# Designing a minibinder for an AsnC/Lrp protein

The target is a transcription regulator AsnC/Lrp ligand binding domain-containing protein from the TACK group.

Target sequence: MVKACLLIKAVPPKCDNLLSEISQVRGVKKTFLVYGRADLVVFMEAIDFDGILDIIARIHLMDGVRSTETLIEAW

Starting binder sequence: MSKEELREMRKRAVLKALKPLGAEVDVEFEVDEDGDEYFAIDILSPEGKAVRIDMYPIEDENGEVIAYRLKGRVVPPVNQ

Predicted starting complex, target first:
């Protein structure tokens, strides 16, 4: 089981919808709106790194996501 | 195993992992302006949204990959 934390910068009017959509993605455990260098923080887990990459890519394709950054331990 | 073989394995793994997206995915091994090696992942969704994810391996003192840092961004429109 691999765990990751994703930092998202998003278009401000889209943040509430993104919170809802991201929370429904398989493997996403918690999502927060935040104040600071990011707009959302997402905690996720999957069986392996490839599963985490899939989740990140799915999130990045959502409307309103501008950029992401994460650190993932190699398996 | 050679470094080139490892790079090909990683490219194939990324393509396999992202296949369920139903998007066009291209993965290239690249070197940035600082000389750091990374995988450039370009994703084009059926709706026309383009995303670039740069996947940087992080190595320990022995040269073994212990983590990846991923930086994603939406590719800007051609015109404002």

Every structure and binding outcome described here is computed rather than measured.

## 1. Arg10Ser, Ala13Glu, Leu70Ile

Problem: Binder Arg10 touches target Phe49 and forms a salt bridge with Asp50, which binder Ala13 grazes. Binder Leu70 lies against target Phe49, Thr70 and Ile72, pairing backbones with Thr70. What is the expected outcome of these swaps?

Solution: Probably greatly diminished binding. No reliable complex emerges. Losing the salt bridge and reshaping a hydrophobic contact may both contribute. The starting design remains the template for further swaps.

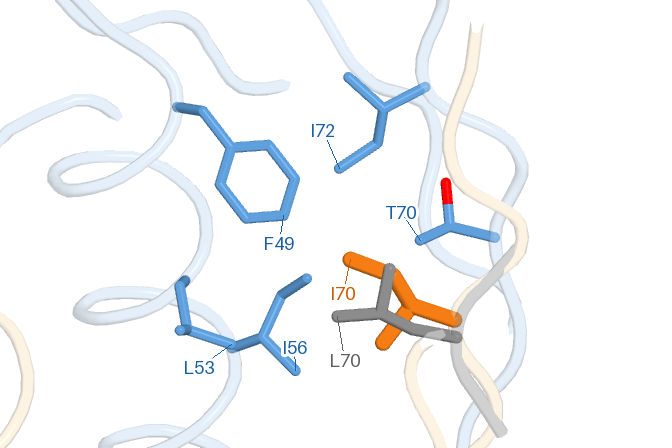
Binder Leu70Ile, old side chain gray and new orange, with target Phe49, Thr70 and Ile72 in blue. The close-ups each come from a single predicted structure, whose polar contacts are dashed; the text follows the consensus of the predictions, so the two can differ.

## 2. Arg10Met, Pro20Glu, Gly72Leu

Problem: Binder Arg10 meets target Phe49 and Asp50, and binder Pro20 brushes target Arg58. The backbone of binder Gly72 hydrogen-bonds to target His60 and Thr68. Is this variant predicted to bind more strongly?

Solution: No, it appears far weaker, with no dependable placement on the target. Leucine may crowd a spot where glycine lets the backbones approach closely, although the other swaps could share the blame.

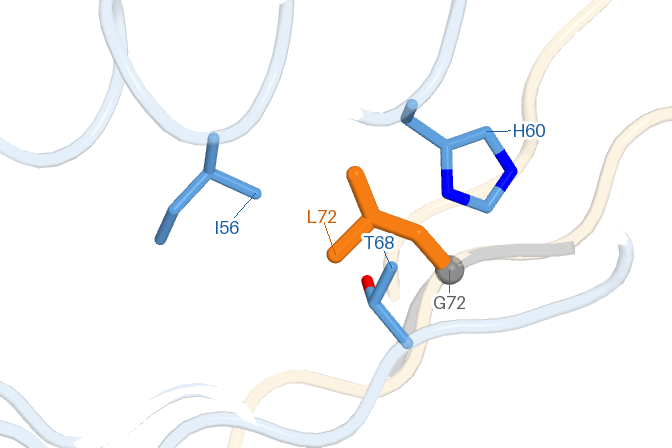
Binder Gly72Leu with target Ile56, His60 and Thr68.

## 3. Val14Thr

Problem: Val14, on the binder's helix, rests against target Leu53. Should Val14Thr be considered a gain-of-binding variant?

Solution: Yes, it gains predicted binding and becomes the template. Threonine keeps the Leu53 contact, presumably because it has valine's branched shape, with a hydroxyl replacing one methyl. The contacts do not explain the improvement.

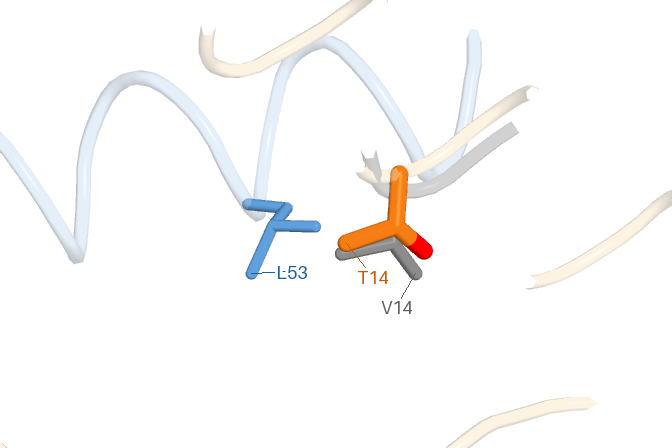
Binder Val14Thr with target Leu53.

## 4. Thr14Leu, Gly72Gln, Val74Glu

Problem: Binder Thr14 touches target Leu53, and binder Gly72 hydrogen-bonds to target His60 and Thr68. Binder Val74 leans on target Arg66 and pairs with its backbone. What should we expect from these swaps?

Solution: Binding is predicted to fall sharply, and the complex is too uncertain to interpret. Glutamine, like leucine before it, may be too bulky for binder position 72, but its effect is not isolated.

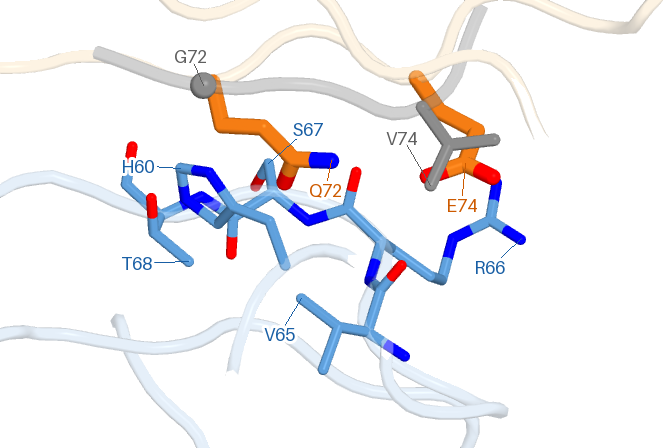
Binder Gly72Gln and Val74Glu with target His60, Arg66 and Thr68.

## 5. Arg73Ile

Problem: Arg73, on the binder's fourth strand, hydrogen-bonds through its backbone to target His60. Is the Arg73Ile variant predicted to bind more strongly?

Solution: No, it appears much weaker. Isoleucine touches target Ser67 and some contacts form elsewhere, but binder Ile43 and Val51 leave target Leu61, and binder Leu70 leaves target Phe49. The swap may shift how the whole binder sits, so a residue that bonds through its backbone is not necessarily free to change.

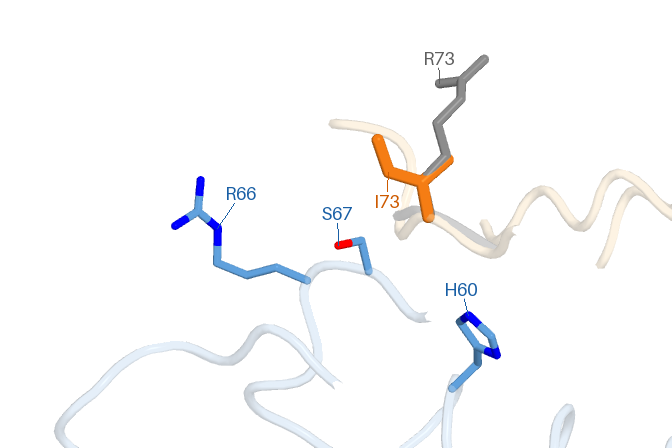
Binder Arg73Ile with target His60, Arg66 and Ser67.

## 6. Ser45Trp

Problem: Ser45, on the binder's second strand, only just reaches target Leu61. Does Ser45Trp count as a gain-of-binding variant?

Solution: No, it suffers a large predicted loss, leaving no trustworthy bound arrangement. Tryptophan could suit a leucine neighbor chemically, but there is probably too little room for its rings.

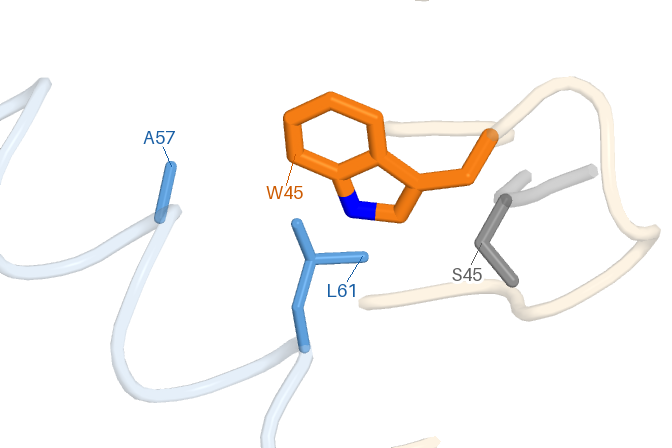
Binder Ser45Trp with target Ala57 and Leu61.

## 7. Ala17Gly

Problem: Ala17, on the binder's helix, sits against target Asp50. What is the expected binding outcome of Ala17Gly?

Solution: Probably diminished binding. Glycine merely grazes target Asp54, and binder Leu70 loses target Phe49 and Leu53, although backbone bonds form to target Ile72 and Ala74. Removing the methyl likely costs both packing and helix stability.

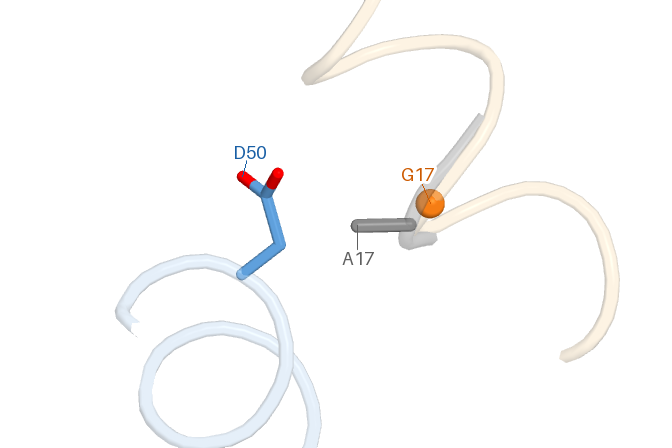
Binder Ala17Gly with target Asp50.

## 8. Lys16Asn, Leu21Glu, Arg73His

Problem: Binder Lys16 has no lasting target contact, while binder Leu21 nestles among target Ala57, Arg58 and Leu61. Binder Arg73 bonds to target His60. Is this variant predicted to bind more tightly?

Solution: No, it appears far weaker. Binder His73 keeps the backbone bond and touches target Ser67, but neither binder Asn16 nor Glu21 holds a contact. Putting a charge into leucine's largely hydrophobic site is a plausible cause.

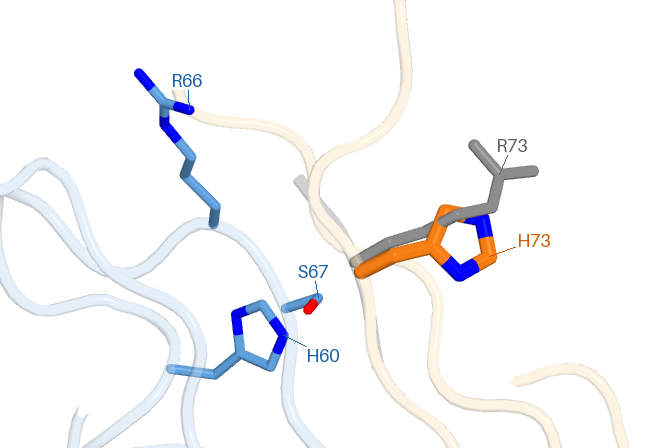
Binder Arg73His with target His60, Arg66 and Ser67.

## 9. Leu18Lys, Ile41Ser, Gly72Leu

Problem: Binder Leu18 and Ile41 meet target Leu53 from the helix and second strand. Binder Gly72 bonds to target His60 and Thr68. Should this be considered a gain-of-binding variant?

Solution: No, modelled binding drops steeply, and no clear docking emerges. Lysine and serine are likely poor partners for the nonpolar Leu53, and leucine may again crowd the glycine site. These effects cannot be separated.

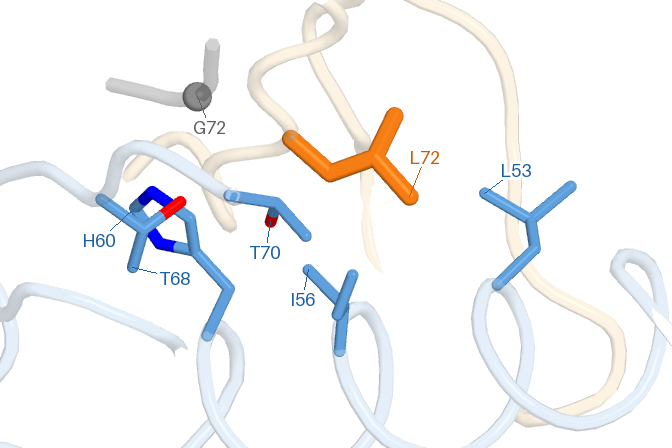
Binder Gly72Leu, with the variant laid onto the template's pose, beside target Ile56, His60 and Thr68.

## 10. Leu21Glu

Problem: Leu21, on the binder's helix, contacts target Ala57, Arg58 and Leu61. What outcome is expected from Leu21Glu alone?

Solution: Probably much diminished binding. Glutamate forms a salt bridge with target Arg58 but gives up leucine's packing. Binder Thr14 and Ile41 also lose target Leu53, and binder Ile53 loses target Ala57. The charge pair, even with added backbone bonds elsewhere, apparently cannot replace this hydrophobic cover.

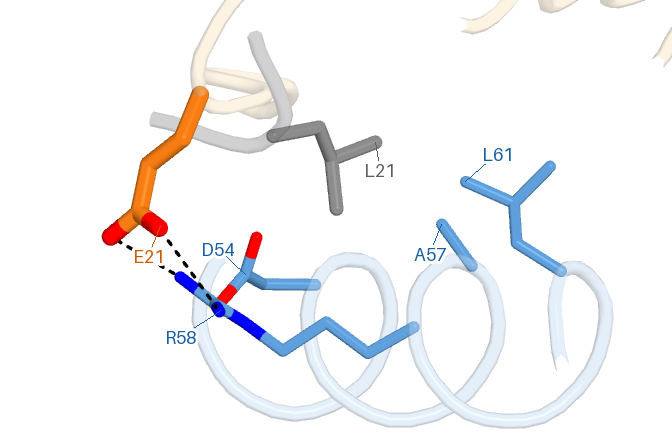
Binder Leu21Glu with target Ala57, Arg58 and Leu61.

## 11. Ala67Trp, Leu70Asn, Val74Met

Problem: Binder Ala67 skims target Ile72. Binder Leu70 touches target Phe49 and Leu53 and pairs with Thr70, while binder Val74 engages target Arg66. Is stronger binding predicted after these swaps?

Solution: No, it appears much weaker. Tryptophan reaches target Leu71, Ile72 and Glu73, asparagine adds a hydrogen bond to target Thr70, and methionine retains the Arg66 contacts. Leucine's hydrophobic packing is gone, however, which may outweigh the additions.

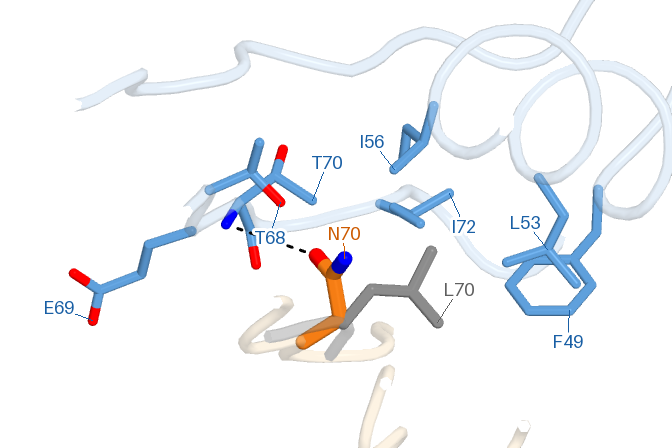
Binder Leu70Asn with target Phe49, Leu53 and Thr70.

## 12. Leu21Ala, Ala67Val, Tyr68Phe

Problem: Binder Leu21 covers target Ala57, Arg58 and Leu61. Binder Ala67 grazes target Ile72, and binder Tyr68 rests on target Phe49. Is this a gain-of-binding variant?

Solution: No, the predicted loss is large, and the binder finds no convincing position. Alanine probably underfills the Leu21 site, consistent with the cost of losing that packing to glutamate. The other swaps may also matter.

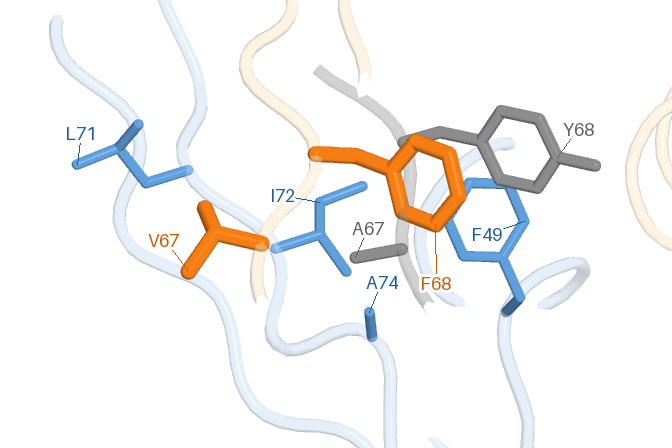
Binder Tyr68Phe and Ala67Val with target Phe49, Leu71 and Ile72.

## 13. Val74Ala

Problem: Binder Val74, on the fourth strand, lies against target Arg66 and pairs with its backbone. What is the expected outcome of Val74Ala?

Solution: Probably improved binding, so this becomes the template. Alanine keeps the backbone bond, though packing against Arg66 lapses in this model, as does that of binder Val51 against target Leu61. Valine's bulk seems dispensable, but the contacts offer no clear reason for the gain.

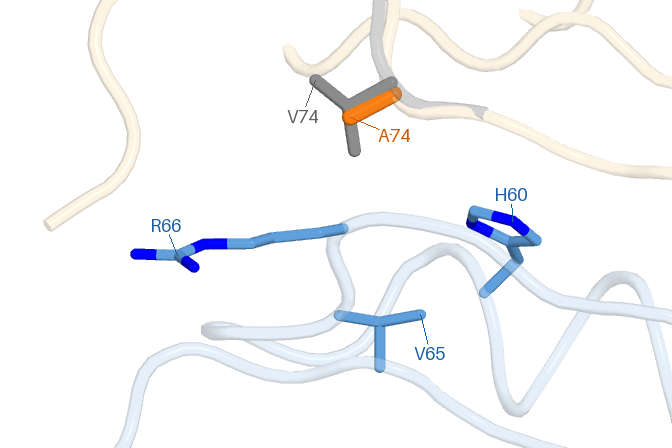
Binder Val74Ala with target His60, Val65 and Arg66.

## 14. Ser45Ala, Lys49Arg, Ile53Asn

Problem: Target Leu61 touches binder Lys49 and, faintly, Ser45. Binder Ile53, on the third strand, covers target Ala57. Is this variant predicted to bind more strongly?

Solution: No, it appears far weaker and yields no reliable complex. Polar asparagine probably suits the methyl group of target Ala57 poorly, though no swap is tested alone.

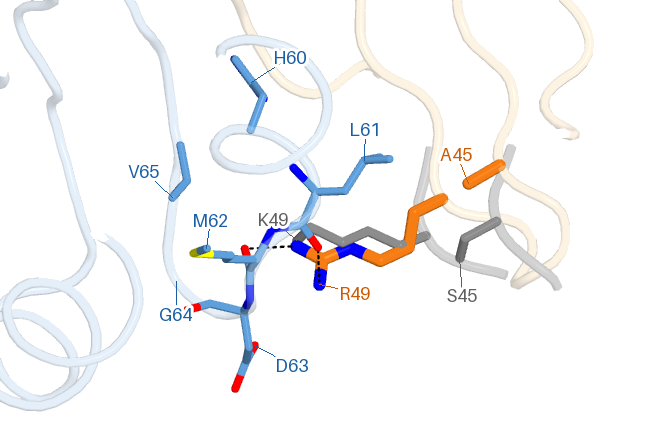
Binder Lys49Arg and Ser45Ala with target His60, Leu61 and Met62.

## 15. Ser45Asn, Lys49Arg, Arg73Ser

Problem: Binder Ser45 and Lys49 border target Leu61, and binder Arg73 bonds to target His60. Should these swaps be expected to gain binding?

Solution: No, they bring a large predicted loss, with the binder's placement unresolved. Lys49Arg is shared with the previous variant, but single swaps at binder positions 45 and 73 also fare badly, so any of the three could be responsible.

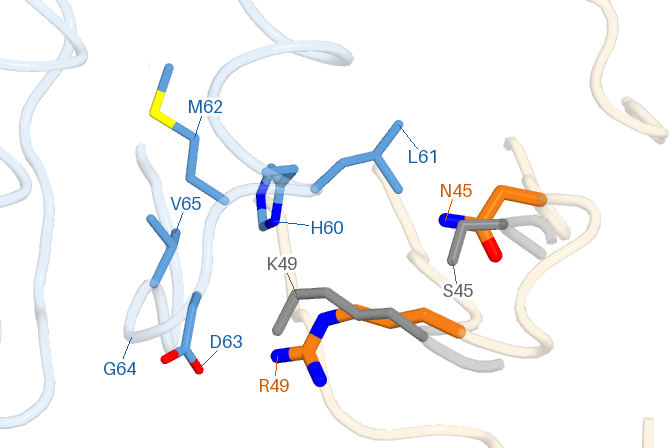
Binder Lys49Arg and Ser45Asn with target His60, Leu61 and Met62.

## 16. Glu37Pro, Tyr68Arg, Lys71Arg

Problem: Binder Glu37 makes no regular target contact. On the fourth strand, binder Tyr68 touches target Phe49 and binder Lys71 touches target Glu69. What outcome do we expect from these swaps?

Solution: Predicted binding improves, and all three join the template. Binder Arg71 forms a salt bridge with target Glu69. Binder Arg68 still touches target Phe49, and binder Arg68 and Ile66 pair backbones with target Ile72 and Ala74, respectively. Proline stays out of contact. Charge matching and longer strand pairing may both help, though no single swap can take the credit.

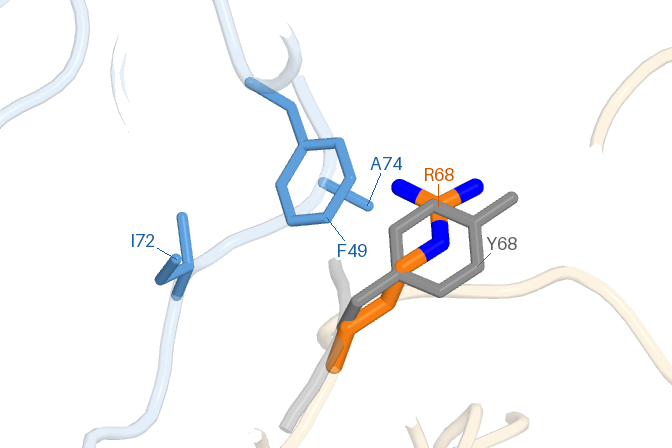
Binder Tyr68Arg with target Phe49, Ile72 and Ala74.

## 17. Asp26Ser, Ala50Gly, Asp54Asn

Problem: Binder Asp26, on the first strand, and Ala50 and Asp54, on the third, have no persistent target contacts. Is this variant predicted to bind more strongly?

Solution: Yes, it appears stronger and becomes the template. The new residues also stay off the target. Binder Val51 regains target Leu61, while binder Gly72 loses a hydrogen bond to target Thr68 but keeps its backbone pairing. Removing negative charges may help indirectly, but the contacts leave the cause open.

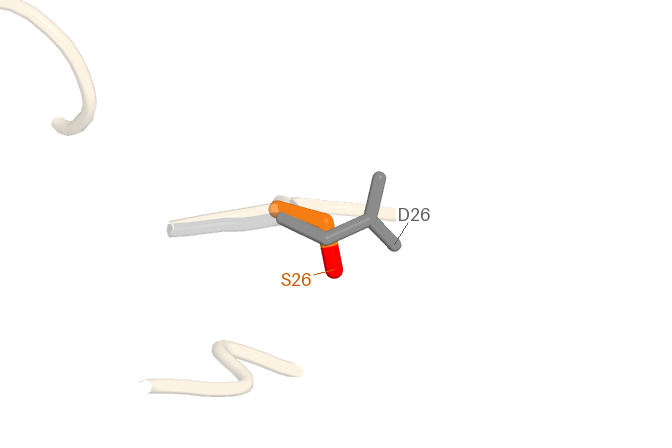
Binder Asp26Ser, with no target residue near enough to draw.

## 18. Val51Ile, Arg68Met, Arg69His

Problem: Binder Val51 meets target His60 and Leu61. Binder Arg68 touches target Phe49 and pairs with Ile72, and binder Arg69 lies on target Leu71. Should this be considered a gain-of-binding variant?

Solution: No, predicted binding is about the same, and the template stays. Isoleucine and methionine preserve the old contacts, with methionine adding target Trp75. Histidine trades target Leu71 for a hydrogen bond to Glu69. These additions may be offset as binder Ile43 and Ile53 lose target Leu61 and Ala57, respectively.

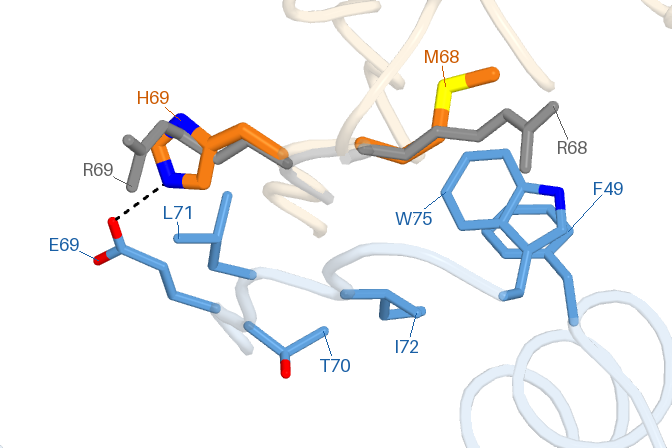
Binder Arg68Met and Arg69His with target Phe49, Glu69, Leu71 and Trp75.

## What this target wants from a binder

The best design carries Val14Thr, Asp26Ser, Glu37Pro, Ala50Gly, Asp54Asn, Tyr68Arg, Lys71Arg and Val74Ala. Its interface is confidently modelled, and it is predicted to bind far better than the starting design.

Final binder sequence: MSKEELREMRKRATLKALKPLGAEVSVEFEVDEDGDPYFAIDILSPEGKGVRINMYPIEDENGEVIARRLRGRAVPPVNQ

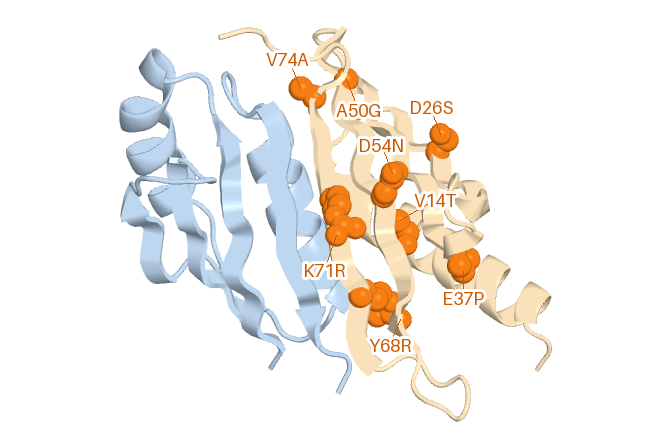
The final complex, target pale blue and binder pale orange, with side chains that differ from the start as orange spheres.

The predictions favor a binder strand, positions 66 to 74, that pairs backbones with the target from Arg66 to Ala74. Along that binder strand they favor leucine at 70 for target Phe49 and Ile72, glycine at 72, arginine at 73 and a small alanine at 74. Arginine at binder position 71 complements target Glu69, while position 68 can meet target Phe49 with tyrosine, arginine or methionine.

They also favor mostly hydrophobic cover for the target's helix. Binder Thr14 and Leu18 meet target Leu53, and binder Leu21, Ile43, Val51 and Ile53 cover the patch around target Ala57 and Leu61. Beside target Asp50, binder Arg10 supplies an opposite charge and Ala17 a methyl group.

Single swaps argue against glycine at binder position 17, glutamate at 21, tryptophan at 45 and isoleucine at 73. Combined swaps suggest, less firmly, avoiding bulk at 72 and polar side chains at 18, 41, 53 and 70. Overall, the predictions favor polar contacts that add to the hydrophobic packing over those that replace it.